# Fitting a minibinder to a THAP4-like beta-barrel

How does a small helical protein grip a surface of strands and loops, where greasy side chains, charges and exposed backbone lie side by side? That is the problem posed by this bacterial THAP4-like heme-binding beta-barrel domain-containing protein.

Target sequence: MEPVTKDYGLSLLPPFQCFMGQWEGLCKTFGLDGNFLEASAVHANIYWITPKIWHFHEHFENLYGYGEAVFHSDIKVTGKTCYAEDAQLKLHGTELIPYNYIFKVESTVSQSVIFNNHYFIDPNNRRIITHKLRDGESYIFQIQDFVRVA

Starting binder, 79 residues: MPTLEEGVARFDELFKEIEAYVRKHVDADNTLFVPNDAMATFLDFLKKGGFSPEVKAYLLAYFKEKMRELMEEIKRERA

This is the structural model for those sequences.
């Protein structure tokens, strides 16, 4: 088995450093039976505010015109983990191994939870496998593919 | 199994709840969960409704259109 870092062709970076930049993506949403439901364009802008706080901004625009969503957070880093909380959500993140990160995002106003598993295919390409639950029950999966544009 | 007409009628009643939720939270600083919770509510409705595949396909398209109309209306109100 080859280490994941060898397949990426990347130098080891400090935790979360690989996320920094501007990204364009496509988020495809599937039901639990694998049927396609919808897609969204996603724009992300991610940068360090300080060495221990990073800003993560995502704007989702549904391609069928029925909605937009914004996620943004100033996220505190401690070693290989990170945390943020605001009036609408609570976020925990962890580097599992270099270039592979998992995030749990919990709503503070509903019983919804998102699990995101981030994979860096190479320095300029990442994939997210997303699993969403409400009241502890799964309801959709998403695949998000991002390309670094800056 | 419910007819399409029965399905639409049940959906229209549910959509009042979805609209109220969306309007309550659309001005929040972080809106990530707004469309997520709307979709979760709709998919739960489809799961429990006993609908044929054809009716489910129609109701999905109908949900998307109703959401589009709602979001367009909200944008006009904010303009």
């Amino acid at each position: 088995m080859e280490p994941v870092t060898k397949d990426y062709g990347l130098s080891l970076l400090p935790p979360f450093q690989c996320f920094m930049g501007q990204w364009e993506g496509l988020c495809k949403t599937f039901g639990l039976d694998g049927n396609f439901l919808e897609a969204s364009a996603v724009h992300a802008n991610i940068y360090w505010i300080t060495p221990k706080i990073w800003h993560f901004h995502e704007h989702f625009e549904n391609l069928y015109g029925y909605g937009e969503a914004v996620f943004h957070s100033d996220i505190k880093v401690t070693g290989k983990t990170c945390y943020a909380e605001d009036a609408q959500l609570k976020l925990h993140g962890t580097e599992l191994i270099p270039y592979n990160y998992i995030f749990k995002v919990e709503s503070t106003v509903s019983q919804s939870v998102i699990f995101n598993n981030h994979y860096f295919i190479d320095p300029n390409n990442r994939r997210i496998i997303t699993h969403k639950l409400r009241d502890g029950e799964s309801y959709i999966f998403q695949i998000q593919d991002f390309v670094r544009v800056a | 199994m419910p007819t399409l007409e029965e399905g639409v009628a049940r959906f229209d009643e549910l959509f009042k709840e979805i609209e109220a939720y969306v309007r309550k939270h659309v001005d929040a600083d972080n809106t990530l969960f707004v469309p997520n919770d709307a979709m979760a509510t709709f998919l739960d409705f489809l799961k429990k409704g006993g609908f044929s595949p054809e009716v489910k396909a129609y109701l999905l398209a109908y949900f998307k259109e109703k959401m589009r109309e709602l979001m367009e209306e909200i944008k006009r109100e904010r303009a």

All structures and effects here come from computation rather than experiment. Each step alters the running best, and substitutions carry forward only where stated.

## 1. M39F

Binder M39, in helix 2, only grazes target E38 and Y66. If built, would M39F beat the starting design?

Most likely, yes, and it becomes the running best. F39 packs against target L37, Y64 and I140, so the broad ring probably fills a hydrophobic patch that methionine leaves underused.

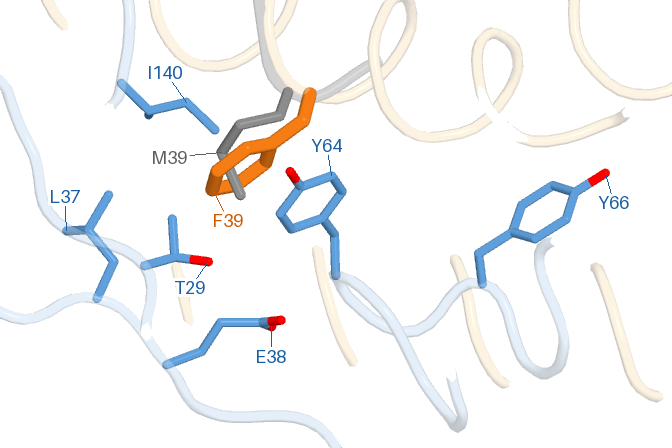
M39F near target L37, Y64 and I140, with the old side chain gray, the new one orange and target residues blue. Only one of the repeated predictions is pictured each time, with dashes for its possible hydrogen bonds; the description keeps to bonds found in a majority of the models.

## 2. N30K/F63M

The binder's loop residue N30 hydrogen-bonds to target H72, D86 and Q88, while its F63, in helix 3, brushes target Y64. What does N30K/F63M do to affinity?

It is predicted to reduce it sharply. No reliable bound structure emerges, so neither substitution can be singled out.

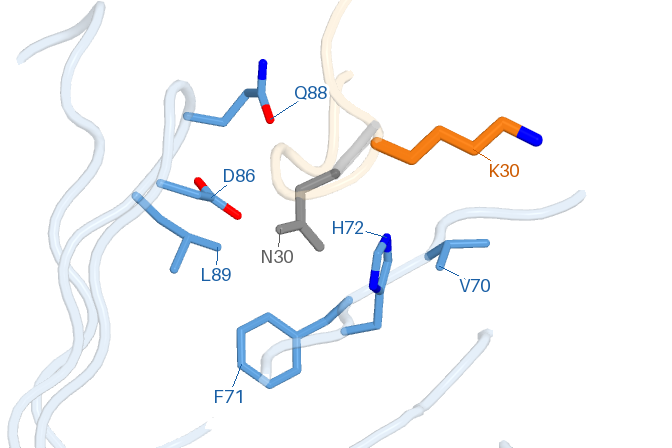
N30K overlaid on the earlier design's pose, near target H72, D86 and Q88.

## 3. P35M/A40T

In binder helix 2, P35 rests on target Y64, Y66 and A69, and A40 on target R134 and Y139. How does P35M/A40T fare against the running best?

Far worse in the prediction, with no dependable placement. Losing proline's rigidity or crowding alanine's site could each be responsible.

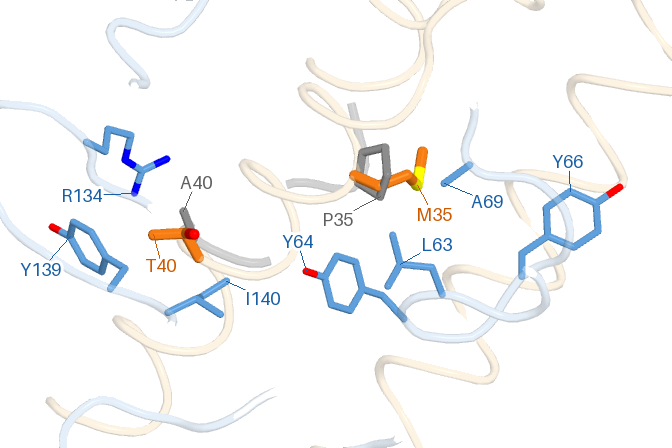
P35M/A40T with target Y64, Y66, A69, R134 and Y139.

## 4. A40E

Binder A40 lies against the target's positively charged R134 and aromatic Y139. Were the binder to carry A40E, how would it fare?

Likely far worse. E40 does form a salt bridge with target R134 and hydrogen bonds to target S112 and Y139, but binder A28, F33 and P35 each lose a contact. The larger, charged side chain may shift the binder at a cost the new bonds cannot repay.

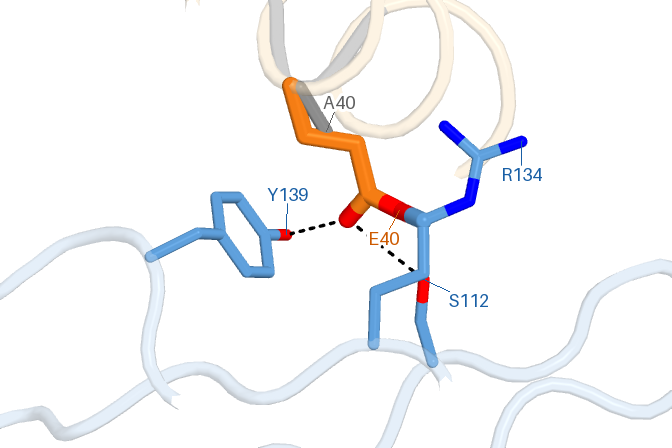
A40E with target S112, R134 and Y139.

## 5. D37E/A40R

Binder D37, in helix 2, hydrogen-bonds to target S110, S112 and R134, near where binder A40 packs. Does D37E/A40R hold on as well as the running best?

No, its predicted hold is much weaker, and its position is uncertain. The longer acid may overshoot the serines, or arginine may crowd and repel target R134.

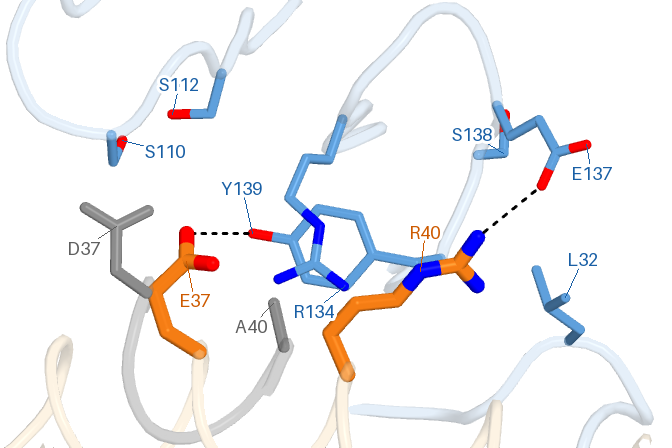
D37E/A40R with target S110, S112, R134 and Y139.

## 6. K64R

From helix 3, binder K64 hydrogen-bonds to the backbone of target L37. Would K64R beat the running best?

Probably not; it would fall short. R64 keeps that bond and packs on target Y66, but binder P35 and N36 lose contact with target Y64. Arginine's bulkier tip may disturb the fit around this target loop.

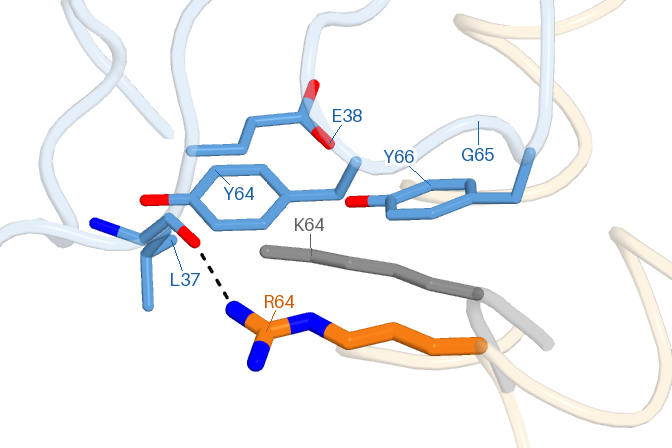
K64R with target L37, Y64 and Y66.

## 7. N30K/L32A

In the binder's loop, N30 bonds to target H72, D86 and Q88, and L32 packs against target F60, F71 and I114. What does N30K/L32A do to affinity?

Predicted affinity stays about level, and the running best stands. K30 retains only target Q88, and A32 just skims target A69 and V70; the contacts do not explain why these losses cost so little. Lysine is tolerated here, which casts suspicion on F63M in step 2.

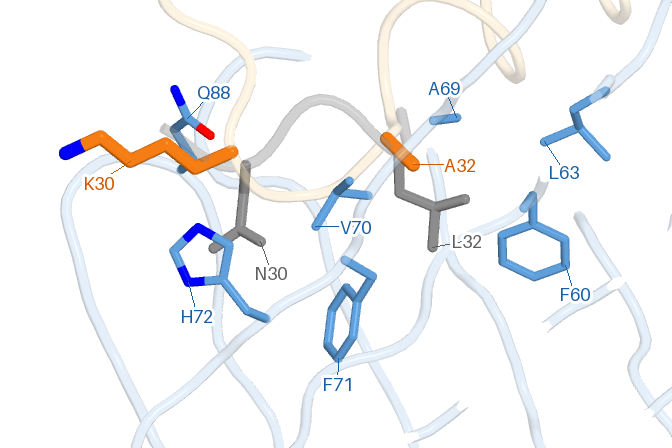
N30K/L32A with target F60, V70, F71, H72 and Q88.

## 8. F39P

Binder F39 sits against target L37, Y64 and I140. How does F39P compare with the running best?

It is predicted to fare far worse, yielding no trustworthy complex. Proline removes the aromatic ring and, lacking a backbone NH, probably distorts helix 2.

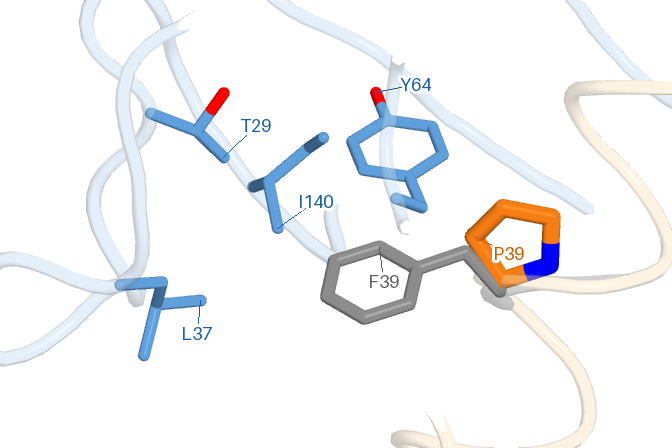
F39P overlaid on the earlier design's pose, near target L37, Y64 and I140.

## 9. N36D/R68F

Binder N36, in helix 2, hydrogen-bonds to target Y64, K132 and Y139; binder R68, in helix 3, shares a backbone hydrogen bond with target G65. How would a binder carrying N36D/R68F fare?

Likely better, and both substitutions join the running best. D36 keeps the bond to target Y64 and forms a salt bridge with target K132. F68 keeps the backbone bond, and nearby binder M71 gains contact with target G67. The charge pairing is a plausible reason, though neither substitution is tested alone.

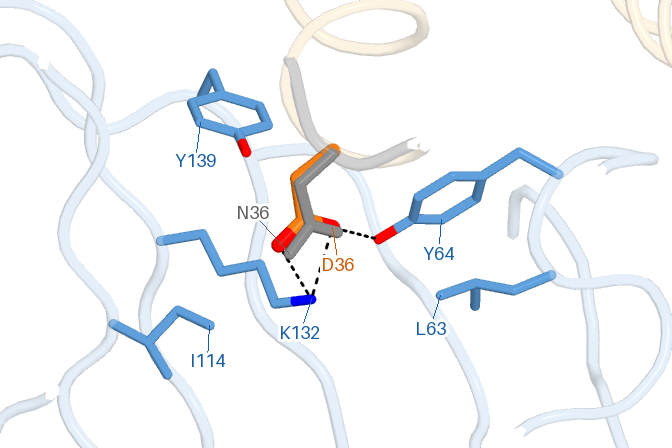
N36D with target Y64, K132 and Y139.

## 10. F39Y/M71I

Binder F39 packs on target L37, Y64 and I140, and binder M71, in helix 3, on target Y66 and G67. Does F39Y/M71I hold on as well?

No, it is expected to hold far less well. Y39 loses target L37, I71 loses target G67, and several hydrogen bonds from the binder's loop disappear. A hydroxyl may suit the greasy patch poorly, or branched isoleucine may lack methionine's reach.

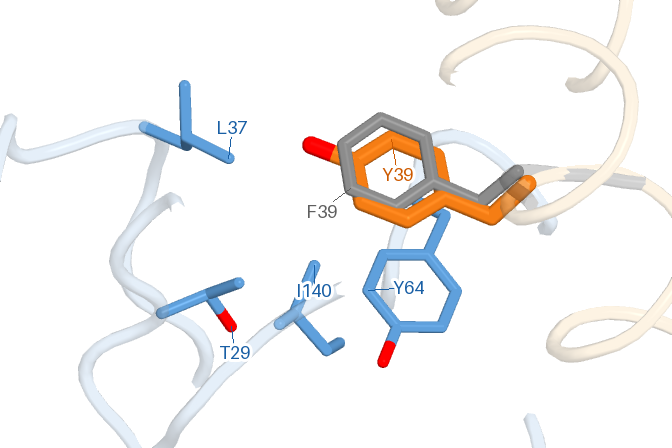
F39Y with target L37, Y64 and I140.

## 11. D36E/M67I

Binder D36 pairs with target K132 and Y64, while binder M67, in helix 3, lies on target G65 and Y66. Would D36E/M67I beat the running best?

Probably not; it would fall far short, with no credible docking. Charge and greasiness are both conserved, so side-chain length or shape presumably matters at one or both sites.

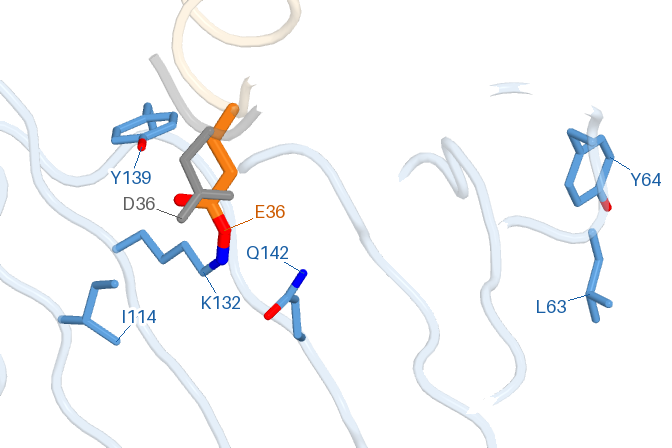
D36E with target Y64 and K132.

## 12. A40L

Binder A40 presents just a methyl group to target R134 and Y139. What does A40L do to affinity?

It lowers predicted affinity. L40 adds contact with target I140, but binder F33 loses target V113 and binder F63 loses target Y64. As with glutamate, extra bulk seems to cost packing elsewhere.

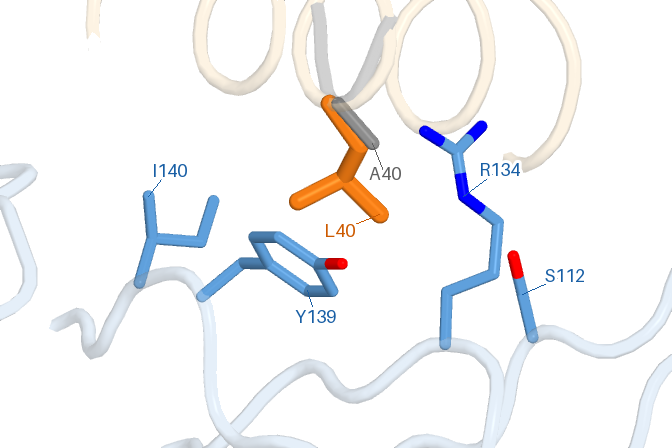
A40L with target R134, Y139 and I140.

## 13. L60R

Binder L60, in helix 3, packs against target L37. How does L60R fare against the running best?

Much worse by prediction, and the binder cannot be placed reliably. A charged group is probably a poor partner for the target's leucine, and it may also unsettle the binder's own fold.

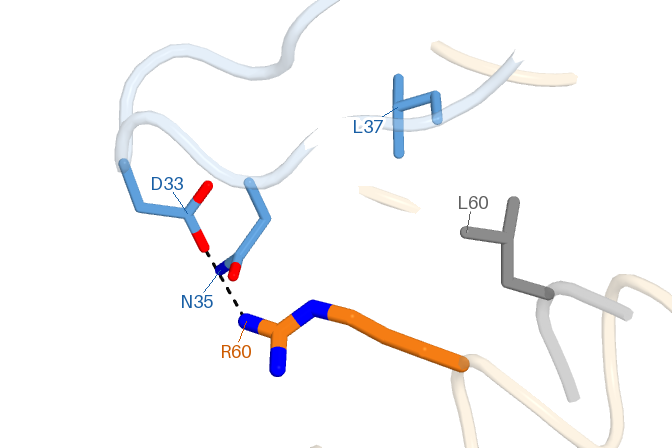
L60R with target D33, N35 and L37.

## 14. F68L

Binder F68 meets target G65 through a backbone hydrogen bond. With F68L, how would the binder fare?

Likely worse. L68 only brushes target N62, G65 and Y66, while binder K64 loses target Y64 and binder M71 loses target G67. The ring may help seat helix 3 indirectly.

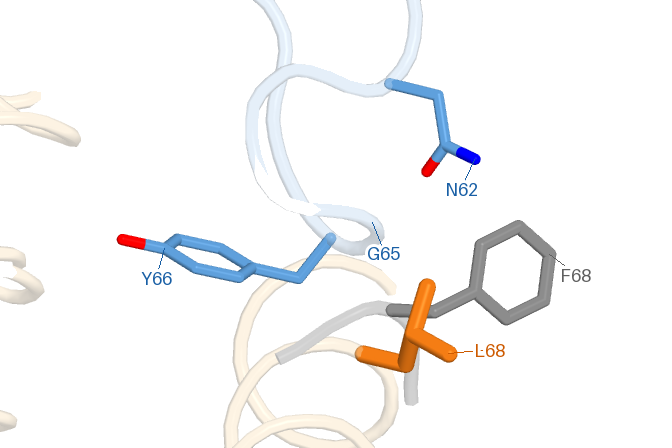
F68L with target N62, G65 and Y66.

## 15. F63M/M67S

In helix 3, binder F63 touches target Y64, and binder M67 covers target G65 and Y66. Does F63M/M67S hold on as well as the running best?

No, its computed hold is far weaker, without a convincing bound arrangement. Both substitutions plausibly thin the nonpolar cover over this loop. F63M again accompanies a large drop, but never appears alone.

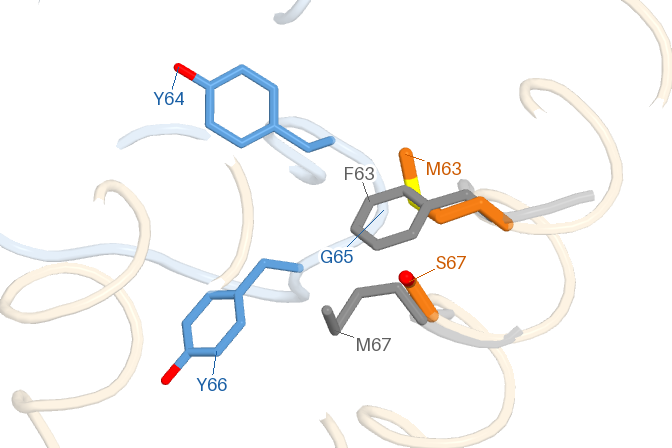
F63M/M67S overlaid on the earlier design's pose, near target Y64, G65 and Y66.

## 16. P35R/K64R

Binder P35 nestles against target Y64, Y66 and A69; binder K64 bonds to target L37's backbone and packs on target E38 and Y64. Would P35R/K64R beat the running best?

Probably not; it would trail by a wide margin. R35 gains a salt bridge to target E38 and hydrogen bonds to target S40 and G67, but loses target Y64, while R64 loses target E38. K64R alone hurts less in step 6, suggesting that replacing compact proline adds to the damage.

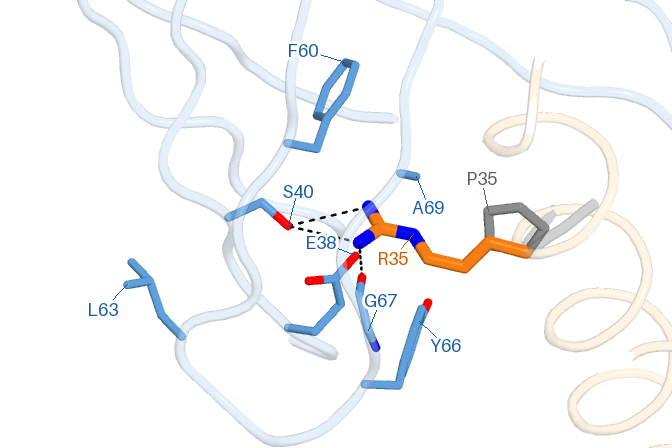
P35R with target E38, S40, Y66, G67 and A69.

## 17. A40K/L43V

In binder helix 2, A40 faces target R134 and Y139, and L43 touches target L37. What does A40K/L43V do to affinity?

It is predicted to cut it severely, leaving the binding mode unresolved. Lysine would bring bulk and like charge to target R134, while valine may not reach target L37; either could matter.

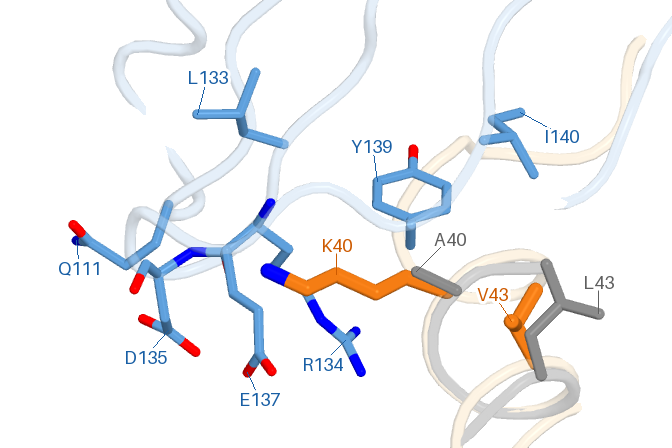
A40K/L43V overlaid on the earlier design's pose, near target R134, Y139 and I140.

## What does this target want from a binder?

The overall best carries N36D/M39F/R68F and is predicted to bind far better than the start, with a confidently modelled interface.

Final sequence: MPTLEEGVARFDELFKEIEAYVRKHVDADNTLFVPDDAFATFLDFLKKGGFSPEVKAYLLAYFKEKMFELMEEIKRERA

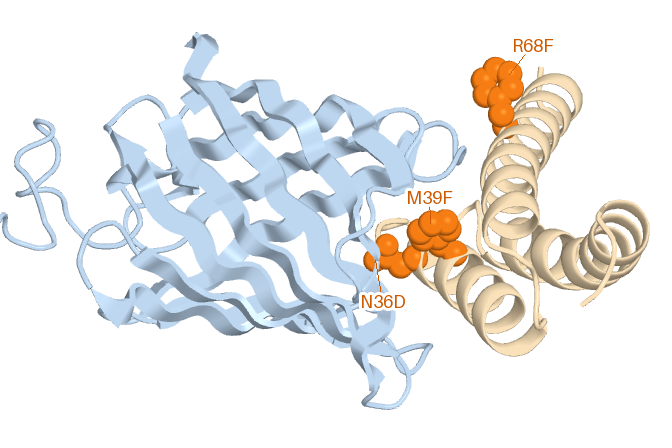
The final complex, target pale blue and binder pale orange, with side chains that differ from the start as orange spheres.

The predictions favor an interface centered on binder helix 2: phenylalanine at 39 against target L37, Y64 and I140, a short acid at 36 beside target K132, compact proline at 35 and small alanine at 40. Binder D37, bonded to the target's serines, and F33, packed around target V105 and I114, also make up this core, though neither is tested alone.

On helix 3, they favor leucine at 60, lysine over arginine at 64 and phenylalanine over leucine at 68. Nonpolar F63, M67 and M71 cover the target's Y64–G67 loop, with evidence only from paired substitutions. The binder's loop pairs with target V70 through its backbone, yet tolerates N30K/L32A.

The predictions disfavor bulk at binder position 40, proline at 39 and arginine at 60. New salt bridges appear not to help when they come at the expense of the surrounding fit.